# Side-chain swaps in a minibinder against a HigA antidote protein

A tryptophan was the most distinctive residue of the target site, a mostly helical surface with adjoining loops. The target was a bacterial HigA family addiction module antidote protein, and the binder was a helical miniprotein of 64 residues.

Target sequence: MERRPVHPGSVFLEDVMKPLNLSVTDAARMLGVSRKTLSEFVNEKASLSPEMALRISKATNTSAESWLNMQLKLTIWNARQHEPDNVIPFPLAV

Starting binder sequence: MTKKEEKKKAIKEFGELLEKQVNFYNFLANIPDEEYEKYYYKKGYRESFREKAKALAKLIKELA

Structure prediction before any mutation:
């Protein structure tokens, strides 16, 4: 993956909260999380947790898996920036 | 209107909002470079719009 994948927090802020005219305070209350927790997520300071994905899923009627797949792509991309060079391939014999 | 009908209407309206966002992001991703740079001078954001459009399109499919 050449380009940095989208962070799910930016999608939630720009494409869910803003169109619905939801402040961080209101969205956090509705998701049942602290304002700090939501703020760190939407500002791309924190990764999407499975618990947050389930809360977003319930609030938006979207799948938790789709939100977590966005995070997975970003997580793998970040890891590839420091790709390990000390791995010996397994002998793939039956 | 029943609670079930109210929920269905709200989901439909949310889906329509997301479709407008997809259309807007695809528009920004595909206008000529000259026009993009005139109005949206942060080139790095152009690739972000393509990825946002893809992510949103996937979420819209799940609302059906």
């Amino acid at each position: 993956m050449e380009r940095r994948p989208v962070h799910p927090g930016s999608v939630f802020l720009e494409d869910v909260m803003k169109p619905l005219n939801l402040s961080v305070t209101d969205a956090a209350r509705m998701l049942g999380v602290s304002r700090k927790t939501l703020s760190e997520f939407v500002n791309e300071k924190a990764s999407l947790s499975p618990e947050m994905a389930l809360r977003i899923s319930k609030a938006t009627n979207t799948s938790a898996e789709s939100w977590l797949n966005m995070q997975l792509k970003l997580t793998i991309w970040n890891a590839r920036q420091h790709e390990p060079d000390n791995v010996i391939p397994f002998p793939l014999a039956v | 209107m029943t609670k079930k009908e109210e929920k269905k209407k709200a989901i439909k309206e949310f889906g329509e909002l997301l479709e407008k966002q997809v259309n807007f992001y695809n528009f920004l991703a595909n206008i000529p470079d000259e026009e993009y740079e005139k109005y949206y001078y942060k080139k790095g954001y152009r690739e972000s719009f393509r990825e946002k459009a893809k992510a949103l399109a996937k979420l819209i499919k799940e609302l059906a």

Nothing was measured in a laboratory: structures and outcomes alike were computational predictions. Each variant was built on and compared with the best design so far, called the baseline.

## Binder helices 1 and 3

With p.Leu17Ile in helix 1 and p.Glu62Asp in helix 3, the binder was predicted to bind worse than the starting design. Neither design could be placed reliably on the target, so no contacts explained the difference. The starting design remained the baseline.

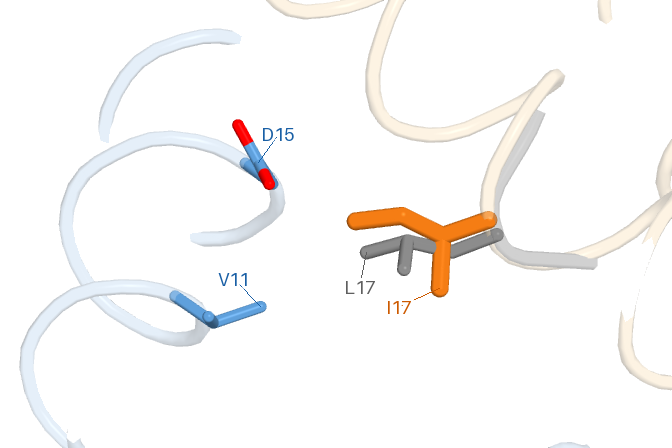
The p.Leu17Ile swap near target Val11 and Asp15, with the old binder laid onto the new pose (old side chain gray, new one orange, target residues blue). Here and below, any dashes link polar atoms that lie close in one sampled model; the text goes by what most predictions agree on, which may be fewer bonds.

Introducing p.Ile11Thr and p.Ala55Val greatly increased predicted affinity. The binder now adopted a well-defined position, in which Thr11 on helix 1 hydrogen-bonded to target Asn61 and Val55 on helix 3 rested against target Met70. Threonine offers a hydroxyl that isoleucine lacks, and valine gives methionine more nonpolar surface than alanine does. This variant did not separate their contributions, and both entered the baseline.

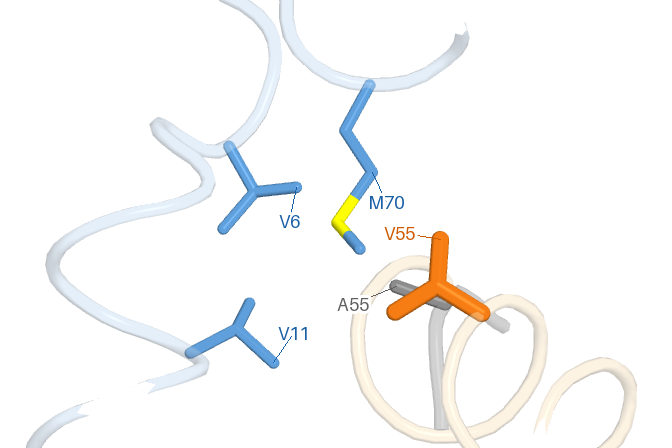
The p.Ala55Val swap with target Val6, Val11 and Met70.

## The target's N-terminal loop

The modeled complex suggested that p.Glu47Tyr, in helix 3, loosened binding. Tyrosine lay against target Arg3 as glutamate had, but binder Glu51 lost its salt bridge and packing with that arginine, and binder Gln21 stopped packing against target Asp15. New contacts from binder Lys52 to target Ser10 and from binder Val55 to target Val11 apparently did not compensate. The swap was dropped.

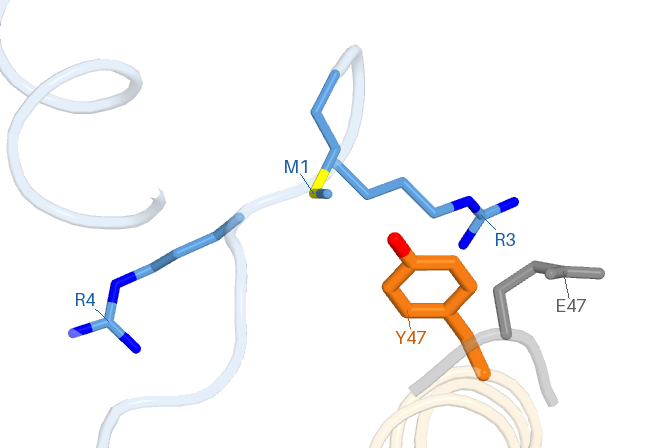
The p.Glu47Tyr swap with target Met1, Arg3 and Arg4.

The p.Glu51Leu swap pushed predicted binding sharply downward. From helix 3, Glu51 had formed a salt bridge with target Arg3, hydrogen-bonded to the backbone of target Val6, and packed against both residues and the intervening Pro5. Leucine can make neither polar interaction, which probably explained why the variant had no dependable placement. Glu51 was retained.

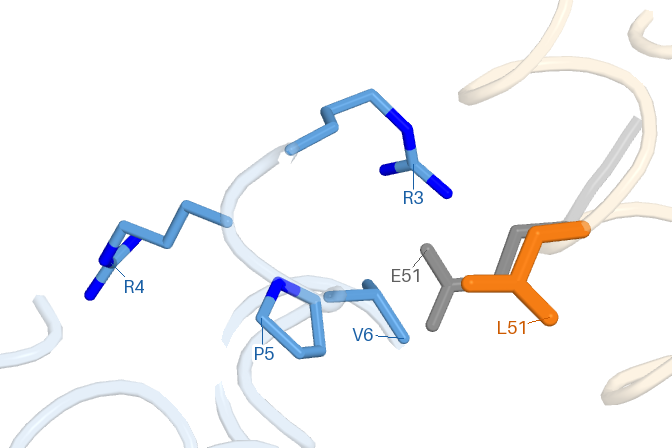
The p.Glu51Leu swap laid onto the earlier pose, with target Arg3, Arg4, Pro5 and Val6.

## The target surface from Asn61 to Trp67

With p.Glu62Asp in place, the binder was expected to bind better. Near the end of helix 3, aspartate preserved glutamate's hydrogen bonds to target Ser63, its backbone and Ser66, while extending its packing from Ser63 to target Thr62. Farther away, binder Ser48 gained a hydrogen bond to target Arg3, and binder Lys52 gained packing with target Val11 and a salt bridge to target Asp15, although binder Gln21 lost its packing on Asp15. The shorter acid may have let the whole helix seat more favorably. This variant became the baseline.

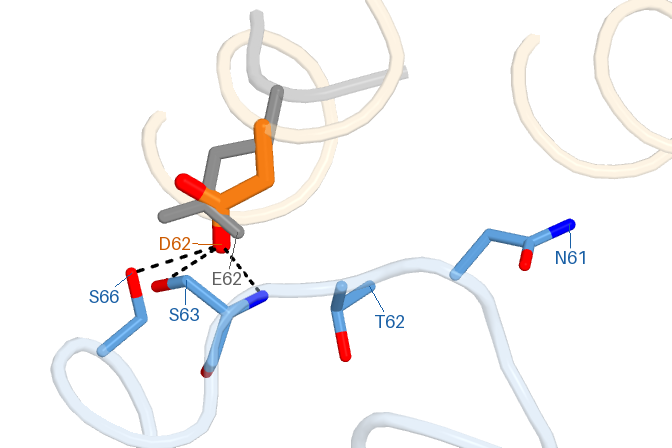
The p.Glu62Asp swap with target Asn61, Thr62, Ser63 and Ser66.

Introducing p.Lys7Glu and p.Leu59Ile greatly decreased computed affinity and left the binder's position uncertain. Lys7 on helix 1 had only grazed target Asn61, whereas Leu59 on helix 3 had nestled against target Thr62 and Trp67. Isoleucine, which branches closer to the backbone, might have fitted there poorly, but the charge reversal could also have been responsible. Neither swap was kept.

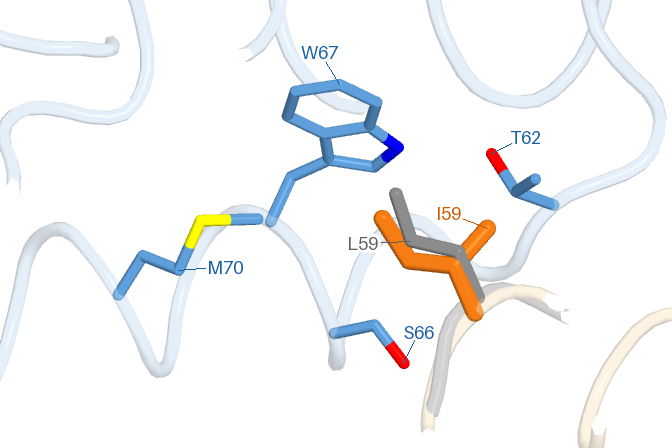
The p.Leu59Ile swap laid onto the earlier pose, with target Thr62, Ser66, Trp67 and Met70.

Modeling suggested that the reversion p.Thr11Ile loosened binding considerably. It removed the hydroxyl available for hydrogen bonding to target Asn61, and no reliable complex emerged. Because Val55 was still present, this variant showed that Thr11 mattered in its own right, presumably as a polar partner for the asparagine. Thr11 stayed.

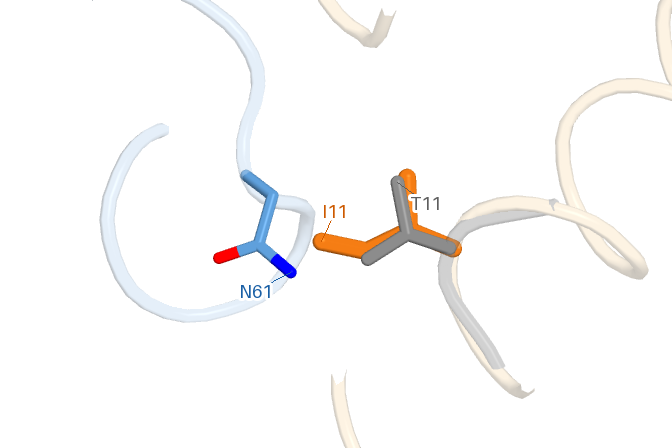
The p.Thr11Ile swap laid onto the earlier pose, with target Asn61.

## Helix 1 against target Asp15 to Leu20

On its own, p.Leu17Ile moved predicted binding upward. Leucine had touched target Pro19 and Leu20, whereas isoleucine touched only Pro19, so the contacts did not explain the gain. The swap joined the baseline. Both p.Leu17Ile and p.Glu62Asp had now helped despite faring worse as a pair in the starting design, perhaps because their benefit required an already well-seated binder.

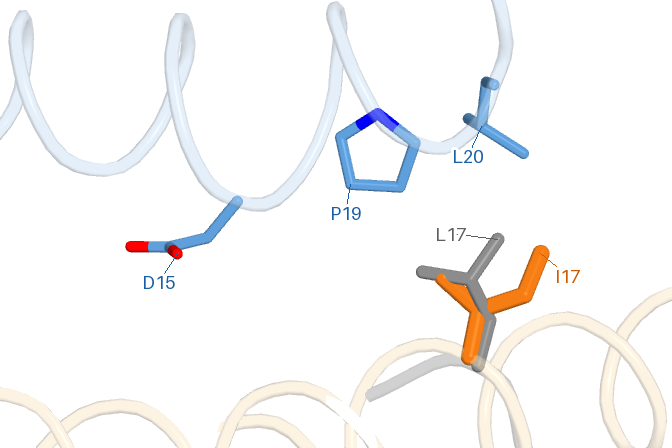
The p.Leu17Ile swap with target Asp15, Pro19 and Leu20.

With p.Tyr25Asn in helix 1, the binder was predicted to bind far worse. Tyr25 had both packed against target Asp15 and hydrogen-bonded to it. The variant docked differently, with Asn25 against target Val6. Although asparagine can also donate a hydrogen bond, it probably lacked the reach and broad surface that supported the earlier arrangement. The baseline kept Tyr25.

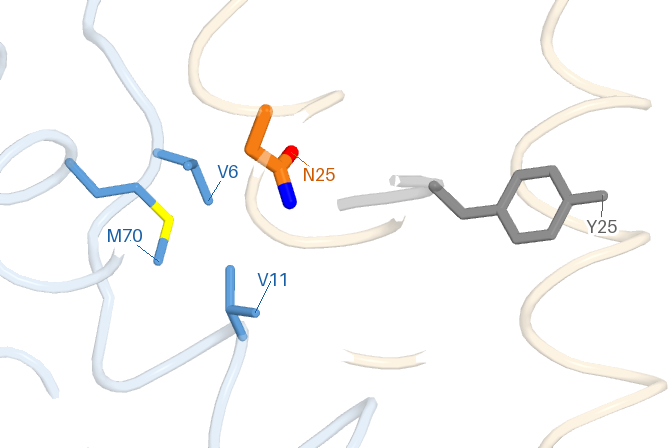
The p.Tyr25Asn swap with target Val6, Val11 and Met70, the old binder laid onto the new pose.

## Polar positions in and around the interface

Introducing p.Glu47Phe decreased predicted affinity substantially. Contact with target Arg3 persisted, but binder Glu51 lost its packing against target Pro5 and Val6 and its hydrogen bond to the Val6 backbone, while binder Val55 picked up contact with Val6. Both aromatic replacements at position 47 had thus disturbed Glu51, one helical turn away, suggesting that a bulky ring interfered with its hold on the loop. Glu47 was retained.

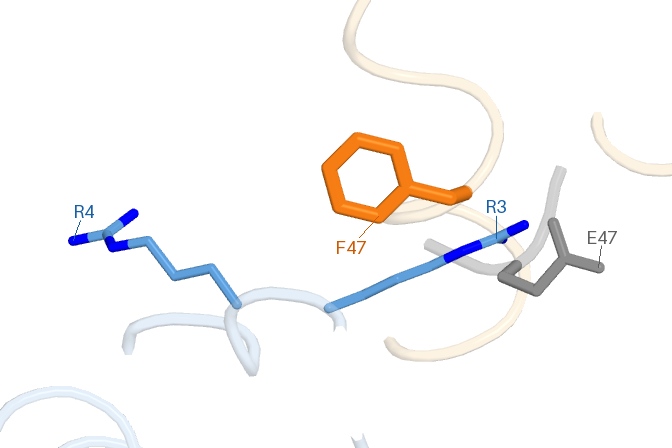
The p.Glu47Phe swap with target Arg3 and Arg4.

The modeled complex indicated that p.Lys58Glu, in helix 3, left binding about the same. Lysine had sat near the like charge of target Lys73, and glutamate merely brushed target Ser66. Removing the apparent repulsion brought no clear benefit, possibly because flexible lysines can avoid each other at little cost. The baseline was unchanged.

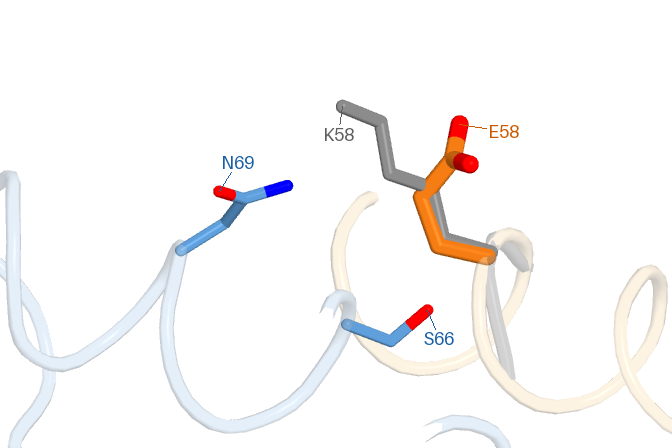
The p.Lys58Glu swap with target Ser66 and Asn69.

Together, p.Glu19Gln and p.Ser48Thr moved predicted binding very little. Position 19 on helix 1 had no persistent target contact with either side chain. On helix 3, Thr48 traded serine's hydrogen bond to target Arg3 for glancing contact with Arg3 and Val6, and binder Lys52 lost its packing against target Val11. These losses seemed tolerable, but neither swap was adopted.

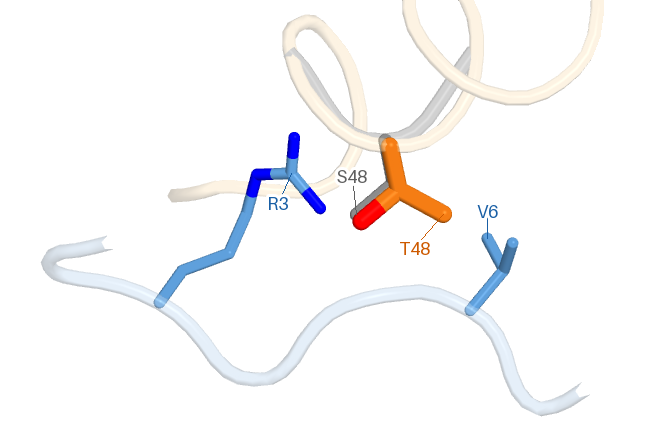
The p.Ser48Thr swap with target Arg3 and Val6.

With p.Lys4Glu and p.Lys20Asn in helix 1, the binder was expected to bind far worse, and it could no longer be positioned with confidence. Neither lysine had consistently touched the target, so contacts offered no explanation. Reduced positive charge or a less stable helix remained possibilities. Both swaps were discarded.

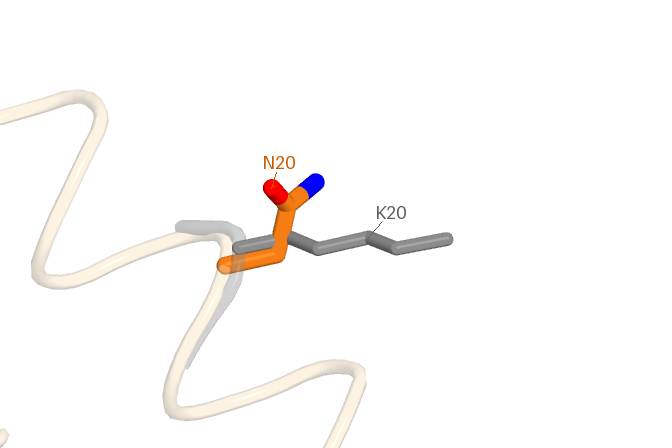
The p.Lys20Asn swap laid onto the earlier pose, with no target residue close enough to draw.

## The middle of helix 3

Introducing the reversion p.Val55Ala greatly decreased modeled affinity. Valine had packed against target Met70, and with alanine the binder had no settled placement even though Thr11 remained. Val55 therefore also mattered individually, most likely because alanine was too small to make the same hydrophobic contact. Valine stayed in the baseline.

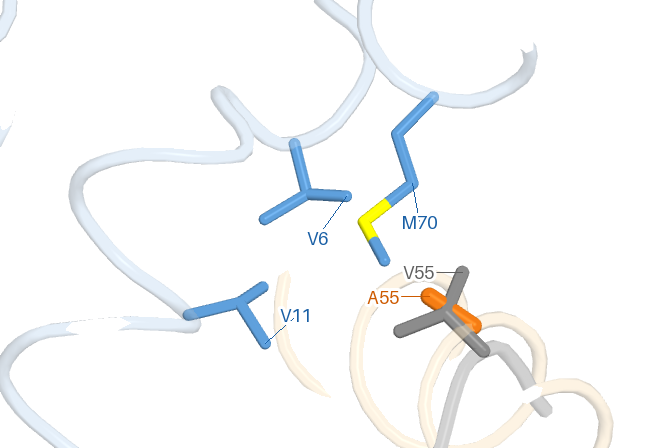
The p.Val55Ala swap with target Val6, Val11 and Met70.

Modeling suggested that p.Lys20Gly with p.Ser48Thr did not appreciably change binding. Binder position 20 still made no lasting contact. Thr48 again only skimmed target Arg3 and Val6 in place of serine's hydrogen bond, and binder Lys52 again lost its packing with target Val11. Tolerance of glycine, which is uncharged and poor at forming helices, hinted that p.Lys4Glu had driven the earlier loss, although p.Lys20Asn was never tested alone. The baseline stood.

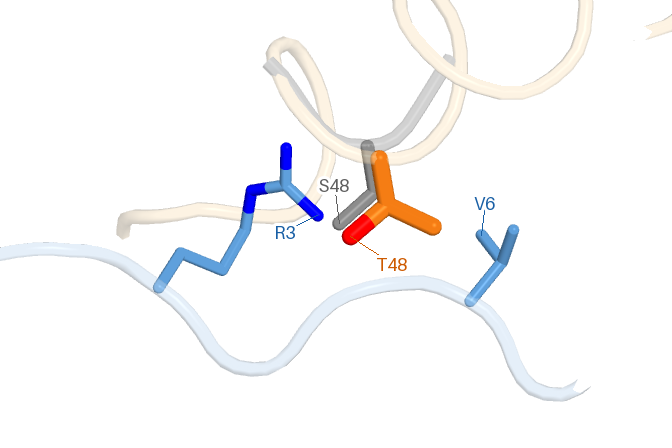
The p.Ser48Thr swap beside target Arg3 and Val6.

The pair p.Lys7Phe and p.Val55Gly drove predicted binding steeply downward, leaving no trustworthy complex. Binder Lys7 had made only marginal contact with target Asn61, while glycine removed the side chain that met target Met70. The alanine result made position 55 the likelier cause, though an effect of Phe7 could not be excluded. Neither swap was carried forward.

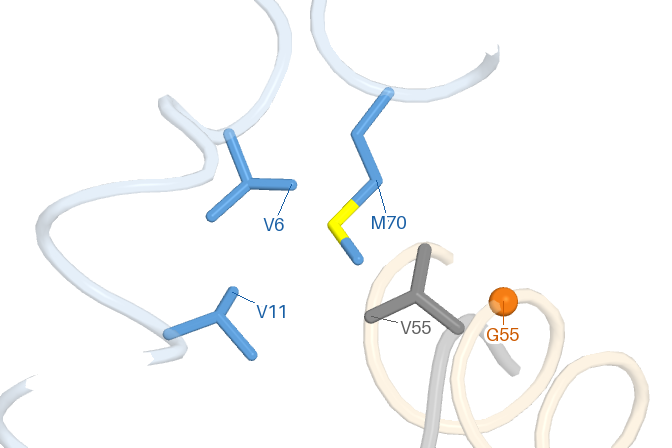
The p.Val55Gly swap laid onto the earlier pose, with target Val6, Val11 and Met70.

With p.Lys52His and p.Leu59Tyr in place, the binder was predicted to bind far worse and lacked a clear docking position. Lys52 had lain along target Val6 and Val11 and formed a salt bridge with target Asp15, while Leu59 had fitted against target Thr62, Trp67 and Met70. The shorter, mostly neutral histidine might have broken the salt bridge, and tyrosine might have crowded the space that leucine filled. Their effects could not be separated, and both were dropped.

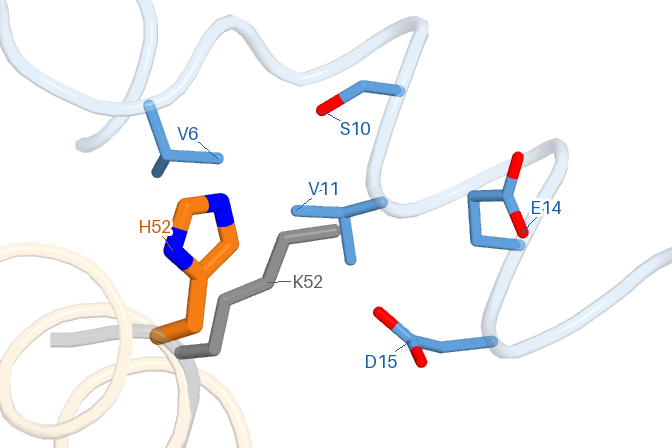
The p.Lys52His swap laid onto the earlier pose, with target Val6, Ser10, Val11, Glu14 and Asp15.

Introducing p.Ser48Thr alone left computed affinity essentially unchanged. The hydrogen bond to target Arg3 gave way to faint contact with Arg3 and Val6, and binder Lys52 exchanged packing against target Val11 for a hydrogen bond to target Ser10. Consistent with both paired variants, serine's hydrogen bond appeared dispensable. The baseline kept Ser48.

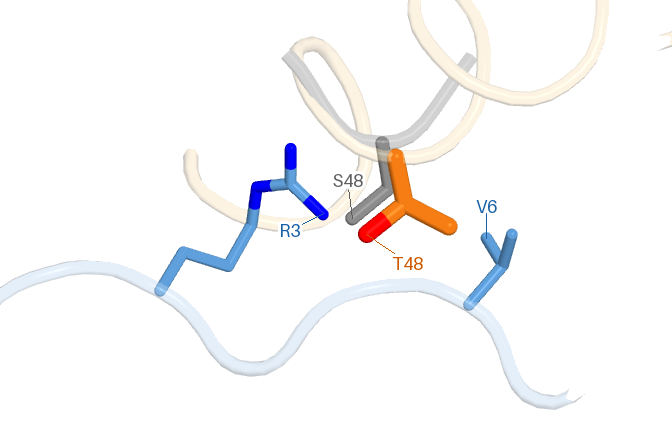
The p.Ser48Thr swap next to target Arg3 and Val6.

## The whole interface

The best design carried p.Ile11Thr, p.Leu17Ile, p.Ala55Val and p.Glu62Asp. It had a confidently modeled interface and was predicted to bind far better than the starting design.

Final binder sequence: MTKKEEKKKATKEFGEILEKQVNFYNFLANIPDEEYEKYYYKKGYRESFREKAKVLAKLIKDLA

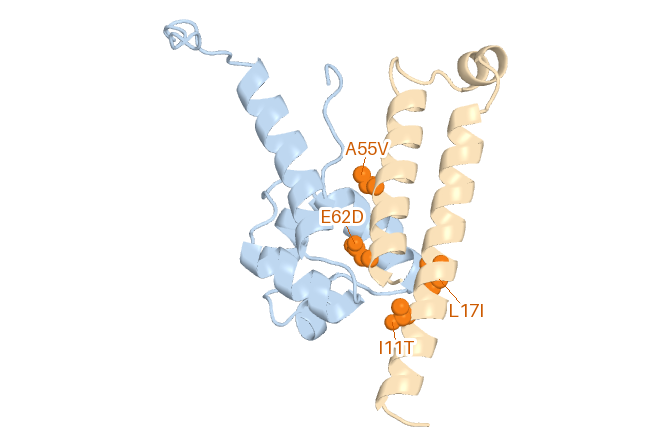
The final complex, with the target pale blue, the binder pale orange and side chains that differ from the start as orange spheres.

On binder helix 1, the predictions favored a small hydrogen-bonding threonine at position 11 for target Asn61, isoleucine at 17 against target Pro19, and a long, hydroxyl-bearing tyrosine at 25 for target Asp15. Binder Phe14 covered target Val16, Leu20 and Thr60, and binder Gln21 engaged target Asp15 and Pro19, but neither was varied.

On helix 3, they favored glutamate at 51 for target Arg3 and the Val6 backbone, a hydrophobic valine at 55 against target Met70, and the shorter acid, aspartate, at 62 for target Ser63 and Ser66. A long, positive lysine at 52 for target Asp15 and a leucine at 59 beside target Trp67 also appeared useful, although each was changed only alongside another swap.

The predictions tolerated the swaps tried at binder positions 19, 48 and 58. They disfavored aromatic rings at 47, nonpolar replacements at 11 or 51, a short side chain at 25, and anything smaller than valine at 55.